The target was a putative pre-16S rRNA nuclease from Pseudomonadota.

Target sequence: MYEKITRVLGFDYGKKRIGIATGQTITNTASPCTTLVQVDGNPDWKAIGDEIQQWGPQALIVGMPYHTDTSENKMTATTRQFAYELEKRFNLPVLEVNETLSSDEAEEILKSRIKINQQNKHEIDRMAAAIIVQRWLDLQIQSST

Starting binder sequence: MTLEELEEKIRRLEARLKSMSDEEISRMFRDLMGLMEKYAREGDAAKNRALIDFAERLLKIFR

Predicted starting complex, target first:
């Protein structure tokens, strides 16, 4: 039972990058934080640990990808493994939230209309993580009714 | 700036998206993130949420 969750970190997991955002239940706000680049497809667990230590969250939120055809894919399985590693490594509750559009999908859409530079990719990651946190905050309001 | 003024600025930005240059888009992203952080720091849930809702629409704009 997570009766005293006041701060969270949210994660938009991707193959190359992980977007991170902060959340506060007391103010009901979310904010983009940082983007971590993965090395050889592996999360930078030290950098993740540093962010967790700095913010001091009581829970970690992971966005789970969702596709319109509803079949699970390799990315969903990889994201669940990332969530498992988070819980094992940091001994914090890891909560999942459905994500309708991942940062990778958003990047592809923007590339078809707008030229994306390296900085914009990281900004998209952080915004997606903030959206994930906001969706979790919304669920907390609904569950309290 | 009031929530109504922020929401009006968002509507004006949305109306201009098709005509914005790549540099204008990049600046908009940076400004959006800065305002999200600002209102989160201030505990202004309504303005913070309006910006996050706009960011979600931006990420879906070309579905």
């Amino acid at each position: 039972m997570y009766e005293k969750i006041t701060r969270v970190l949210g994660f938009d997991y991707g193959k190359k990058r992980i977007g991170i955002a902060t959340g506060q239940t007391i103010t009901n706000t979310a904010s983009p934080c940082t983007t971590l680049v993965q090395v050889d497809g592996n999360p930078d667990w030290k950098a993740i640990g540093d962010e967790i230590q700095q913010w001091g969250p009581q829970a970690l939120i992971v966005g789970m990808p969702y596709h319109t055809d509803t079949s699970e894919n390799k990315m969903t399985a990889t994201t669940r493994q990332f969530a498992y590693e988070l819980e094992k490594r940091f001994n914090l509750p890891v909560l999942e939230v459905n994500e309708t559009l991942s940062s990778d999908e958003a990047e592809e859409i923007l590339k078809s209309r707008i030229k994306i530079n390296q900085q914009n990719k990281h900004e998209i990651d952080r915004m997606a993580a903030a959206i994930i946190v906001q969706r979790w905050l919304d669920l907390q309001i609904q569950s309290s009714t | 700036m009031t929530l109504e003024e922020l929401e009006e600025k968002i509507r004006r930005l949305e109306a201009r998206l098709k005509s914005m240059s790549d540099e204008e888009i990049s600046r908009m992203f940076r400004d959006l993130m800065g305002l999200m952080e600002k209102y989160a720091r201030e505990g202004d849930a309504a303005k913070n949420r309006a910006l996050i809702d706009f960011a979600e629409r931006l990420l879906k704009i070309f579905r």

All complexes were modelled, and the binding outcomes drawn from them are predictions, not measurements.

## Mutant 1

Asp44Thr and Arg49His, made in the starting binder, had a strongly negative predicted effect. Loop residue 44 only grazed target Thr29 in either form. On helix 3, Arg49 had packed against target Gln134 and formed a salt bridge with Asp138, whereas histidine hydrogen-bonded to target Asn28 and Gln134. The lost charge pair was the likelier cause, and the starting design remained the incumbent.

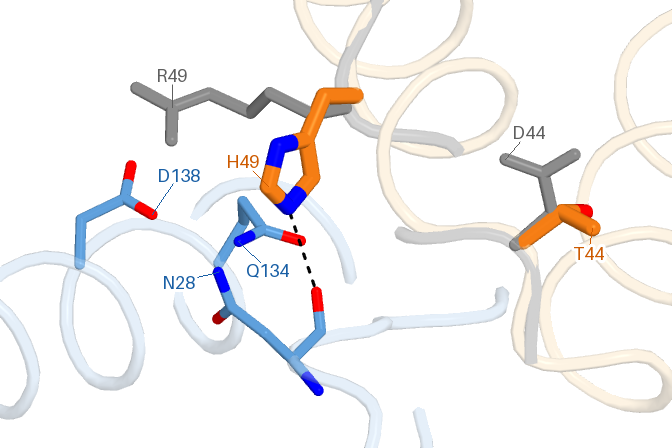
Arg49His and Asp44Thr near target Asn28, Gln134 and Asp138, with old side chains gray, new ones orange and target residues blue. Only one of the repeated predictions is pictured each time, with dashes for its possible hydrogen bonds; some don't hold up in repeat predictions, and the text doesn't count them.

## Mutant 2

For Met33Trp with Met36Asn, both on helix 2, the predicted effect was strongly negative. Tryptophan kept contact with target Pro32, Arg126 and Met127 but lost Glu123, while Asn36 gave up methionine's packing against target Pro32. Either bulk at 33 or polarity at 36 may have been responsible.

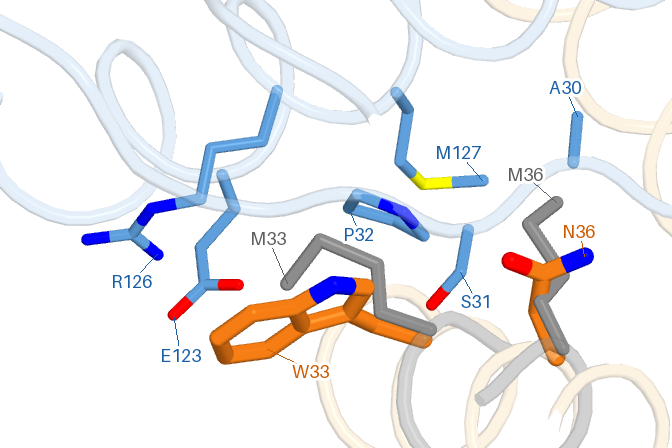
Met33Trp and Met36Asn with target Pro32, Glu123, Arg126 and Met127.

## Mutant 3

Combining Asp22Leu on helix 2 with Arg49Ser had a large negative predicted effect. The binder could not be placed reliably, so its new contacts were unknown. Serine, short and uncharged, could not have preserved the salt bridge to target Asp138, which may have contributed.

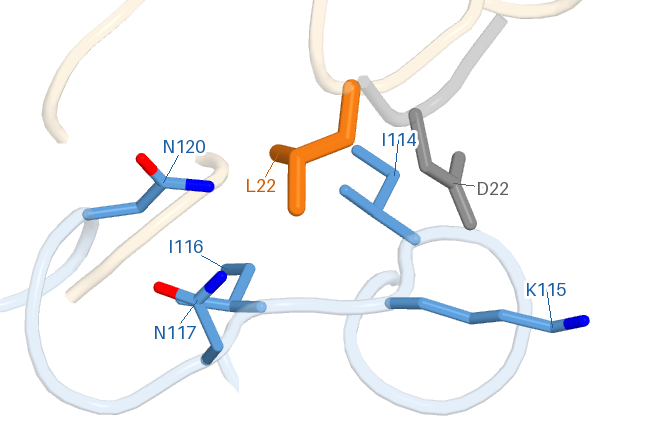
Asp22Leu with target Ile114, Lys115, Ile116, Asn117 and Asn120.

## Mutant 4

The predicted effect of Phe29Asp with Ile52Phe was strongly negative, and no reliable binding mode emerged. On helix 2, Phe29 had rested against target Asn120 and Met127; on helix 3, Ile52 had met target Ala30, Ile131 and Gln134. A charge at the first site or a bulky ring at the second could have disrupted this packing.

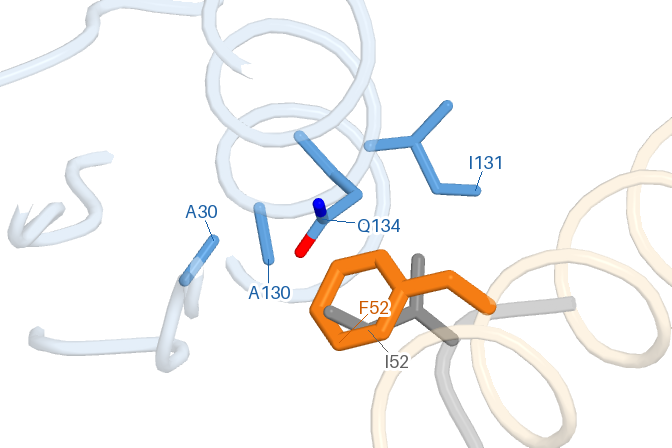
Ile52Phe with target Ala30, Ala130, Ile131 and Gln134.

## Mutant 5

Asp22Leu with Tyr39His gave a negative predicted effect. Leucine packed against target Lys115 and Ile116, where aspartate had only brushed Lys115. Residue 39, also on helix 2, stayed in marginal contact with target Thr29. These contacts did not explain the decline.

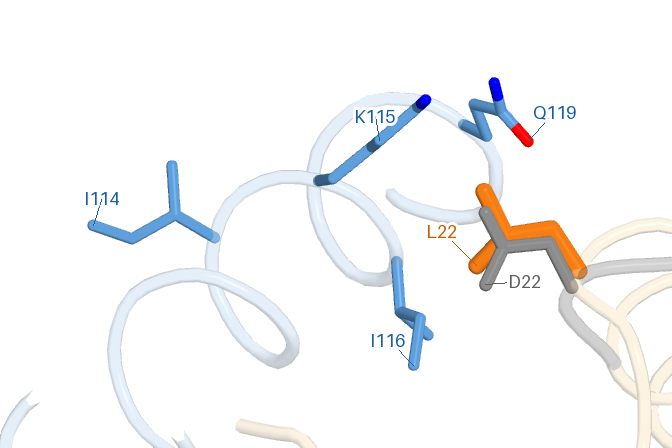
Asp22Leu with target Ile114, Lys115, Ile116 and Gln119.

## Mutant 6

Lys60His, on helix 3, was neutral in its predicted effect, and the incumbent was retained. Both side chains lay at the fringe of target Thr100 and Leu101. Elsewhere, binder Arg63 gained contact with target Ile109, while binder Phe62 lost target Ile114.

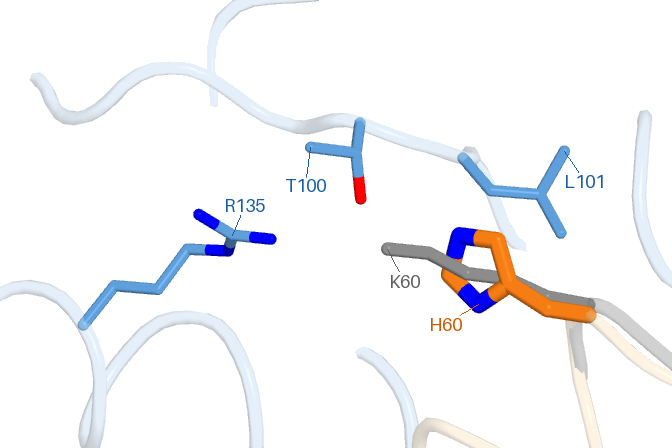
Lys60His with target Thr100, Leu101 and Arg135.

## Mutant 7

Lys60Trp had no appreciable predicted effect and was not kept. The large ring packed against target Leu101, which lysine had hardly reached, but the added nonpolar contact brought no evident benefit.

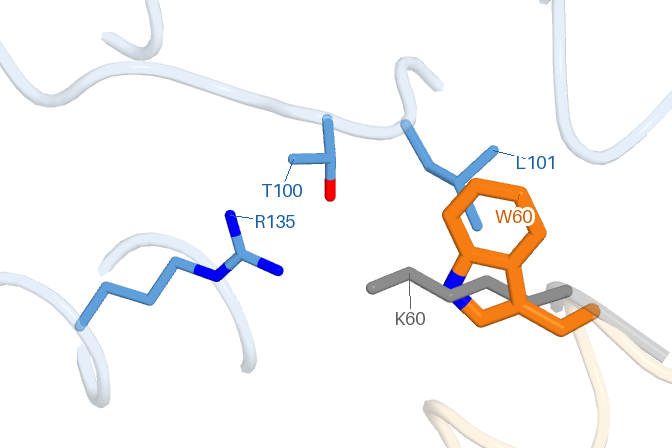
Lys60Trp with target Thr100, Leu101 and Arg135.

## Mutant 8

Met33Asn with Glu56Lys had a positive predicted effect, and this mutant became the incumbent. Asn33 lost target Arg126 but kept Pro32 and Met127, and it hydrogen-bonded to the backbone and side chain of target Glu123. On helix 3, Lys56 still lay against target Ile131 but lacked glutamate's salt bridge to Arg135. The new hydrogen bonds plausibly outweighed that loss, although neither substitution was tested alone.

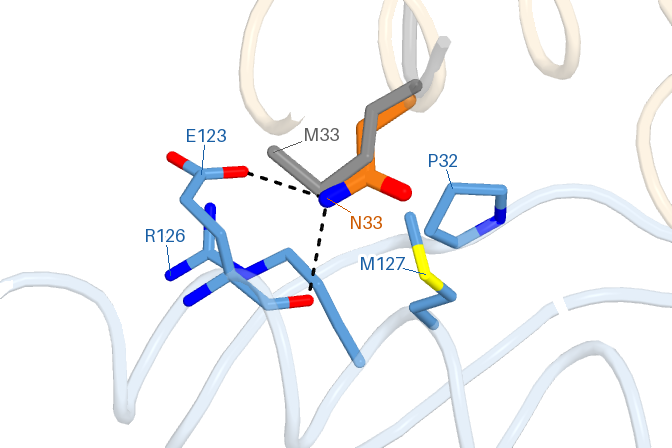
Met33Asn with target Pro32, Glu123, Arg126 and Met127.

## Mutant 9

With Asn33Lys and Leu59Trp, the predicted effect was neutral, leaving the incumbent in place. Lys33 lost the hydrogen bonds to target Glu123 and lay against Pro32, Cys33 and Arg126. On helix 3, Trp59 met target Leu101 and Ile109 instead of the Ile124, Met127, Ala128 and Ile131 patch that leucine had covered. The new contacts may have offset the losses.

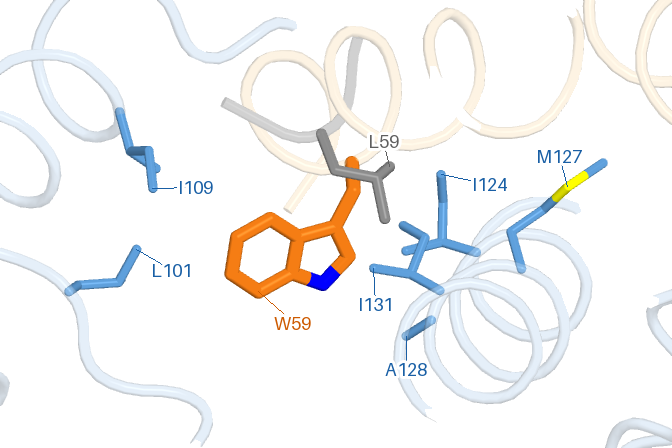
Leu59Trp with target Leu101, Ile109, Ile124, Met127, Ala128 and Ile131.

## Mutant 10

Lys18Glu, on helix 1, produced a positive predicted effect and was carried forward. Lysine had skimmed target Arg113, and glutamate made no consistent contact, so direct interactions did not account for the gain. Reversing the charge near that arginine may have relieved repulsion.

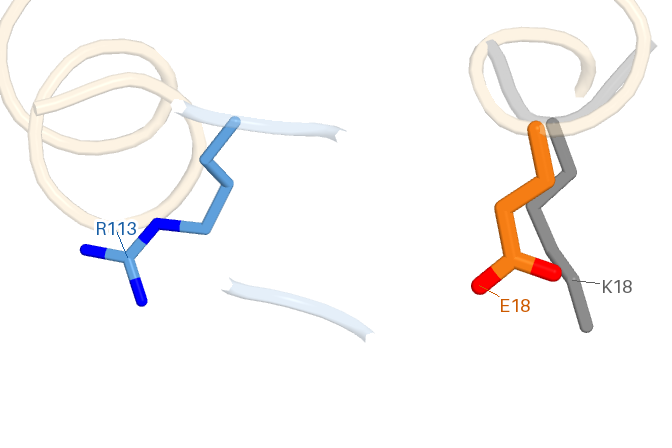
Lys18Glu with target Arg113.

## Mutant 11

Ala55Leu and Leu59Phe together had a strongly negative predicted effect. Residue 55 still met target Met127 and Ile131, while residue 59 exchanged target Met127 for Leu110. Binder Leu32 and Met36 also lost contact with target Met127, suggesting that the combined bulk on helix 3 disturbed the seating of helix 2.

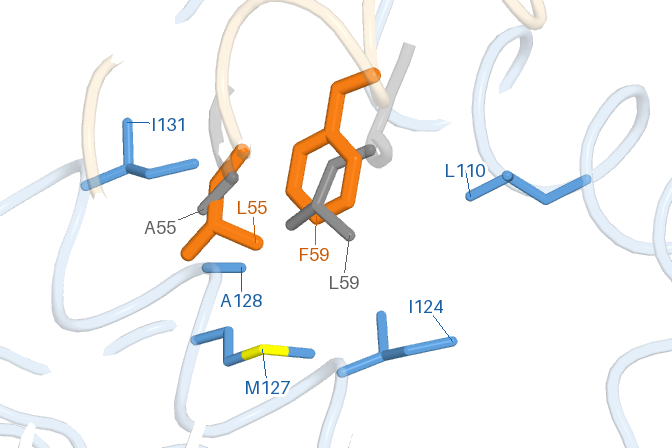
Leu59Phe and Ala55Leu with target Leu110, Ile124, Met127, Ala128 and Ile131.

## Mutant 12

For Asp22Ile with Arg49Asp, the predicted effect was large and negative. Ile22 packed against target Lys115 and Ile116, previously only grazed. Asp49 put a negative charge beside target Asp138, replacing a salt bridge with probable repulsion. This agreed with the other Arg49 replacements, though each came with a second substitution.

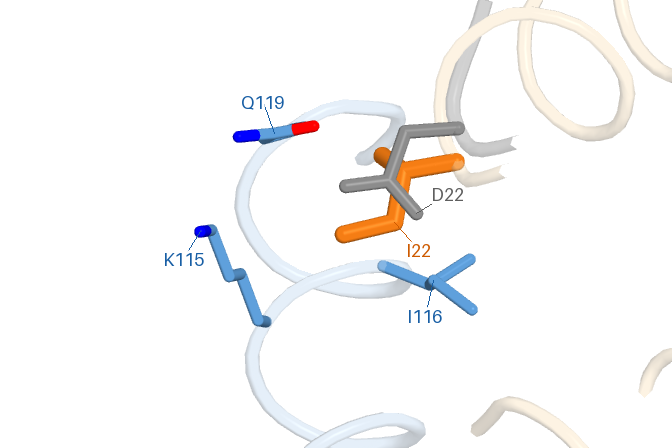
Asp22Ile with target Lys115, Ile116 and Gln119.

## Mutant 13

Ile25Tyr and Met36Val, on helix 2, had essentially no predicted effect and were not adopted. Tyrosine lost isoleucine's contact with target Ile116, which therefore seemed dispensable. Valine preserved packing against target Pro32 and Met127, suggesting that a smaller nonpolar residue sufficed at 36.

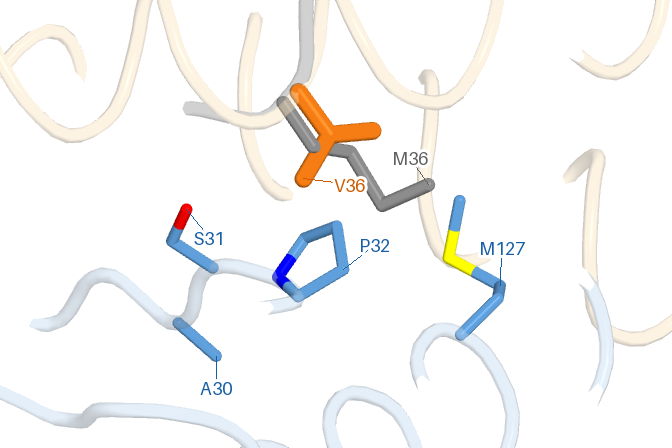
Met36Val with target Ala30, Ser31, Pro32 and Met127.

## Mutant 14

The predicted effect of Lys56Glu with Leu59Val was positive, making this mutant the incumbent. The restored Glu56 regained its salt bridge to target Arg135 and touched Leu101 as well as Ile131. Val59 kept target Met127, Ala128 and Ile131 while trading Ile124 for Leu101. Charge pairing and compact nonpolar packing may both have helped, but their contributions were not separated.

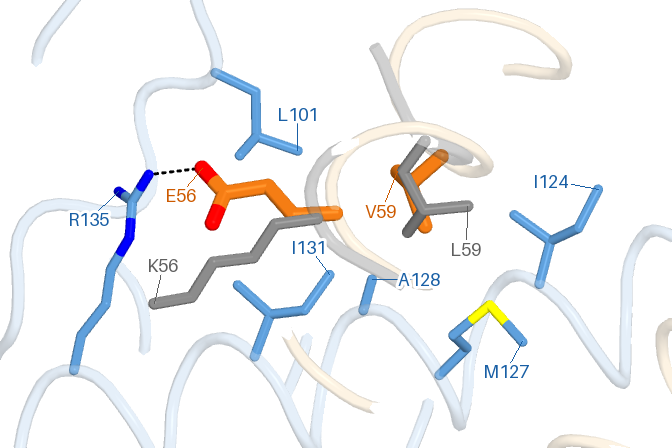
Leu59Val and Lys56Glu with target Leu101, Ile124, Met127, Ala128, Ile131 and Arg135.

## Mutant 15

Ser26Thr with Phe29Arg had a negative predicted effect. Ser26, on helix 2, had hydrogen-bonded to target Gln119 and Asn120; threonine engaged only Asn120, through packing and a backbone hydrogen bond. Arg29 bonded to the backbone of target Gln119 and kept Ile124 and Met127, but lost the ring's packing against Asn120 and Glu123. The new interactions apparently did not make up for the old.

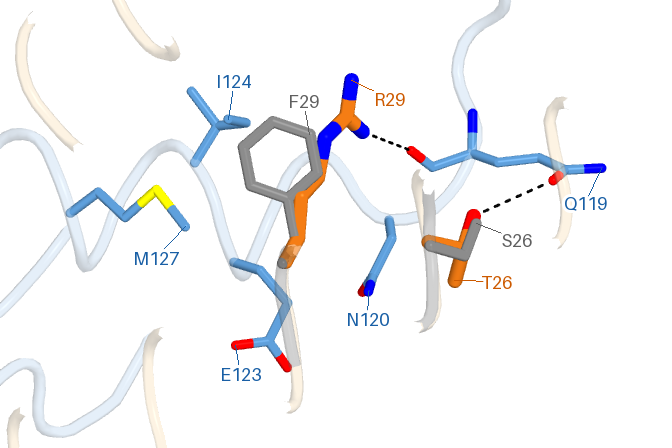
Phe29Arg and Ser26Thr with target Gln119, Asn120, Glu123, Ile124 and Met127.

## Mutant 16

Ala45Gln and Val59Ser, both on helix 3, yielded a negative predicted effect. Gln45 gained packing against target Asn28, but Ser59 scarcely reached target Ile131 and lost Leu101, Met127 and Ala128. A small polar side chain probably left this hydrophobic patch poorly covered.

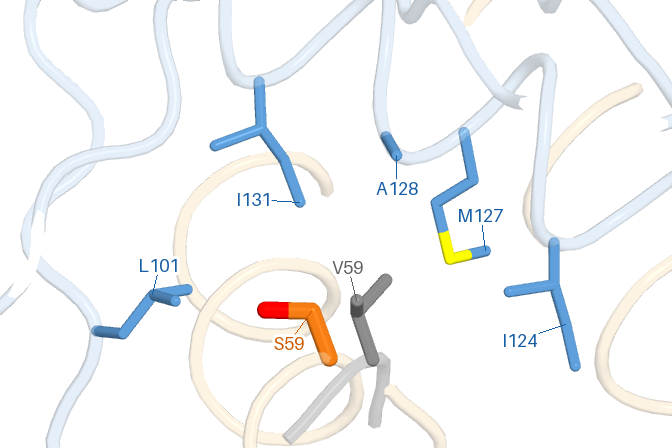
Val59Ser with target Leu101, Ile124, Met127, Ala128 and Ile131.

## Mutant 17

When Ala55Ser was paired with Phe62Lys, the predicted effect was negative. Serine retained alanine's contact with target Met127. At the end of helix 3, Phe62 had packed against target Ile114 and Ile116, whereas lysine only brushed Ile116, and binder Asp22 and Ser26 lost hydrogen bonds to the target. Losing the aromatic ring may have loosened this end of the interface.

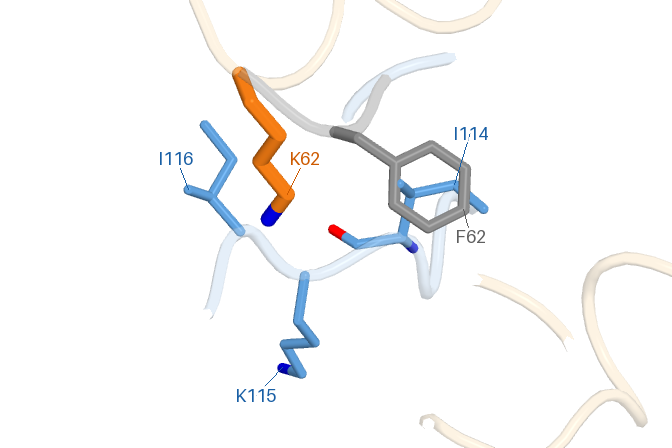
Phe62Lys, with the old binder overlaid on the new pose, beside target Ile114, Lys115 and Ile116.

## Final design and target preferences

Mutant 14 was the best design overall, differing from the start by Lys18Glu, Met33Asn and Leu59Val. Their combined predicted effect was strongly positive, and the interface was modelled with confidence.

Final binder sequence: MTLEELEEKIRRLEARLESMSDEEISRMFRDLNGLMEKYAREGDAAKNRALIDFAERLVKIFR

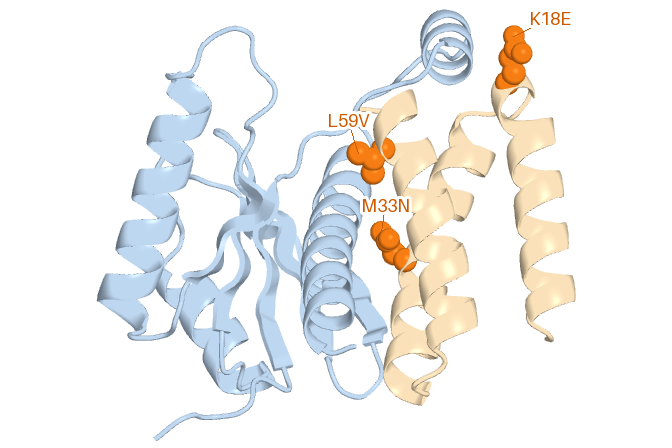
The final complex, with the target pale blue, the binder pale orange and side chains that differ from the start as orange spheres.

The predictions favored a nonpolar core over target Ile124, Met127, Ala128 and Ile131, supplied by binder Phe29, Ile52, a small residue at 55 and a hydrophobic one such as valine at 59. Flanking it, they favored a nonpolar residue at 36 against target Pro32, and binder Phe62 against target Ile114 and Ile116.

The preferred polar contacts paired binder Arg49 with target Asp138, binder Asn33 with target Glu123, and binder Ser26 with target Gln119 and Asn120. Glutamate at 18, near target Arg113, was the only substitution with a predicted benefit shown in isolation. Binder Glu56 paired with target Arg135 in the best design, although an earlier mutant improved despite losing that bridge.

The predictions argued most consistently against replacing Arg49. On the evidence of paired substitutions, they also disfavored charge at binder positions 29 and 62, small polar residues at 36 and 59, added bulk at 33 and 52, and enlarging 55 and 59 together. Extra hydrophobic contact at 22 or 60 brought no predicted advantage in the mutants tried.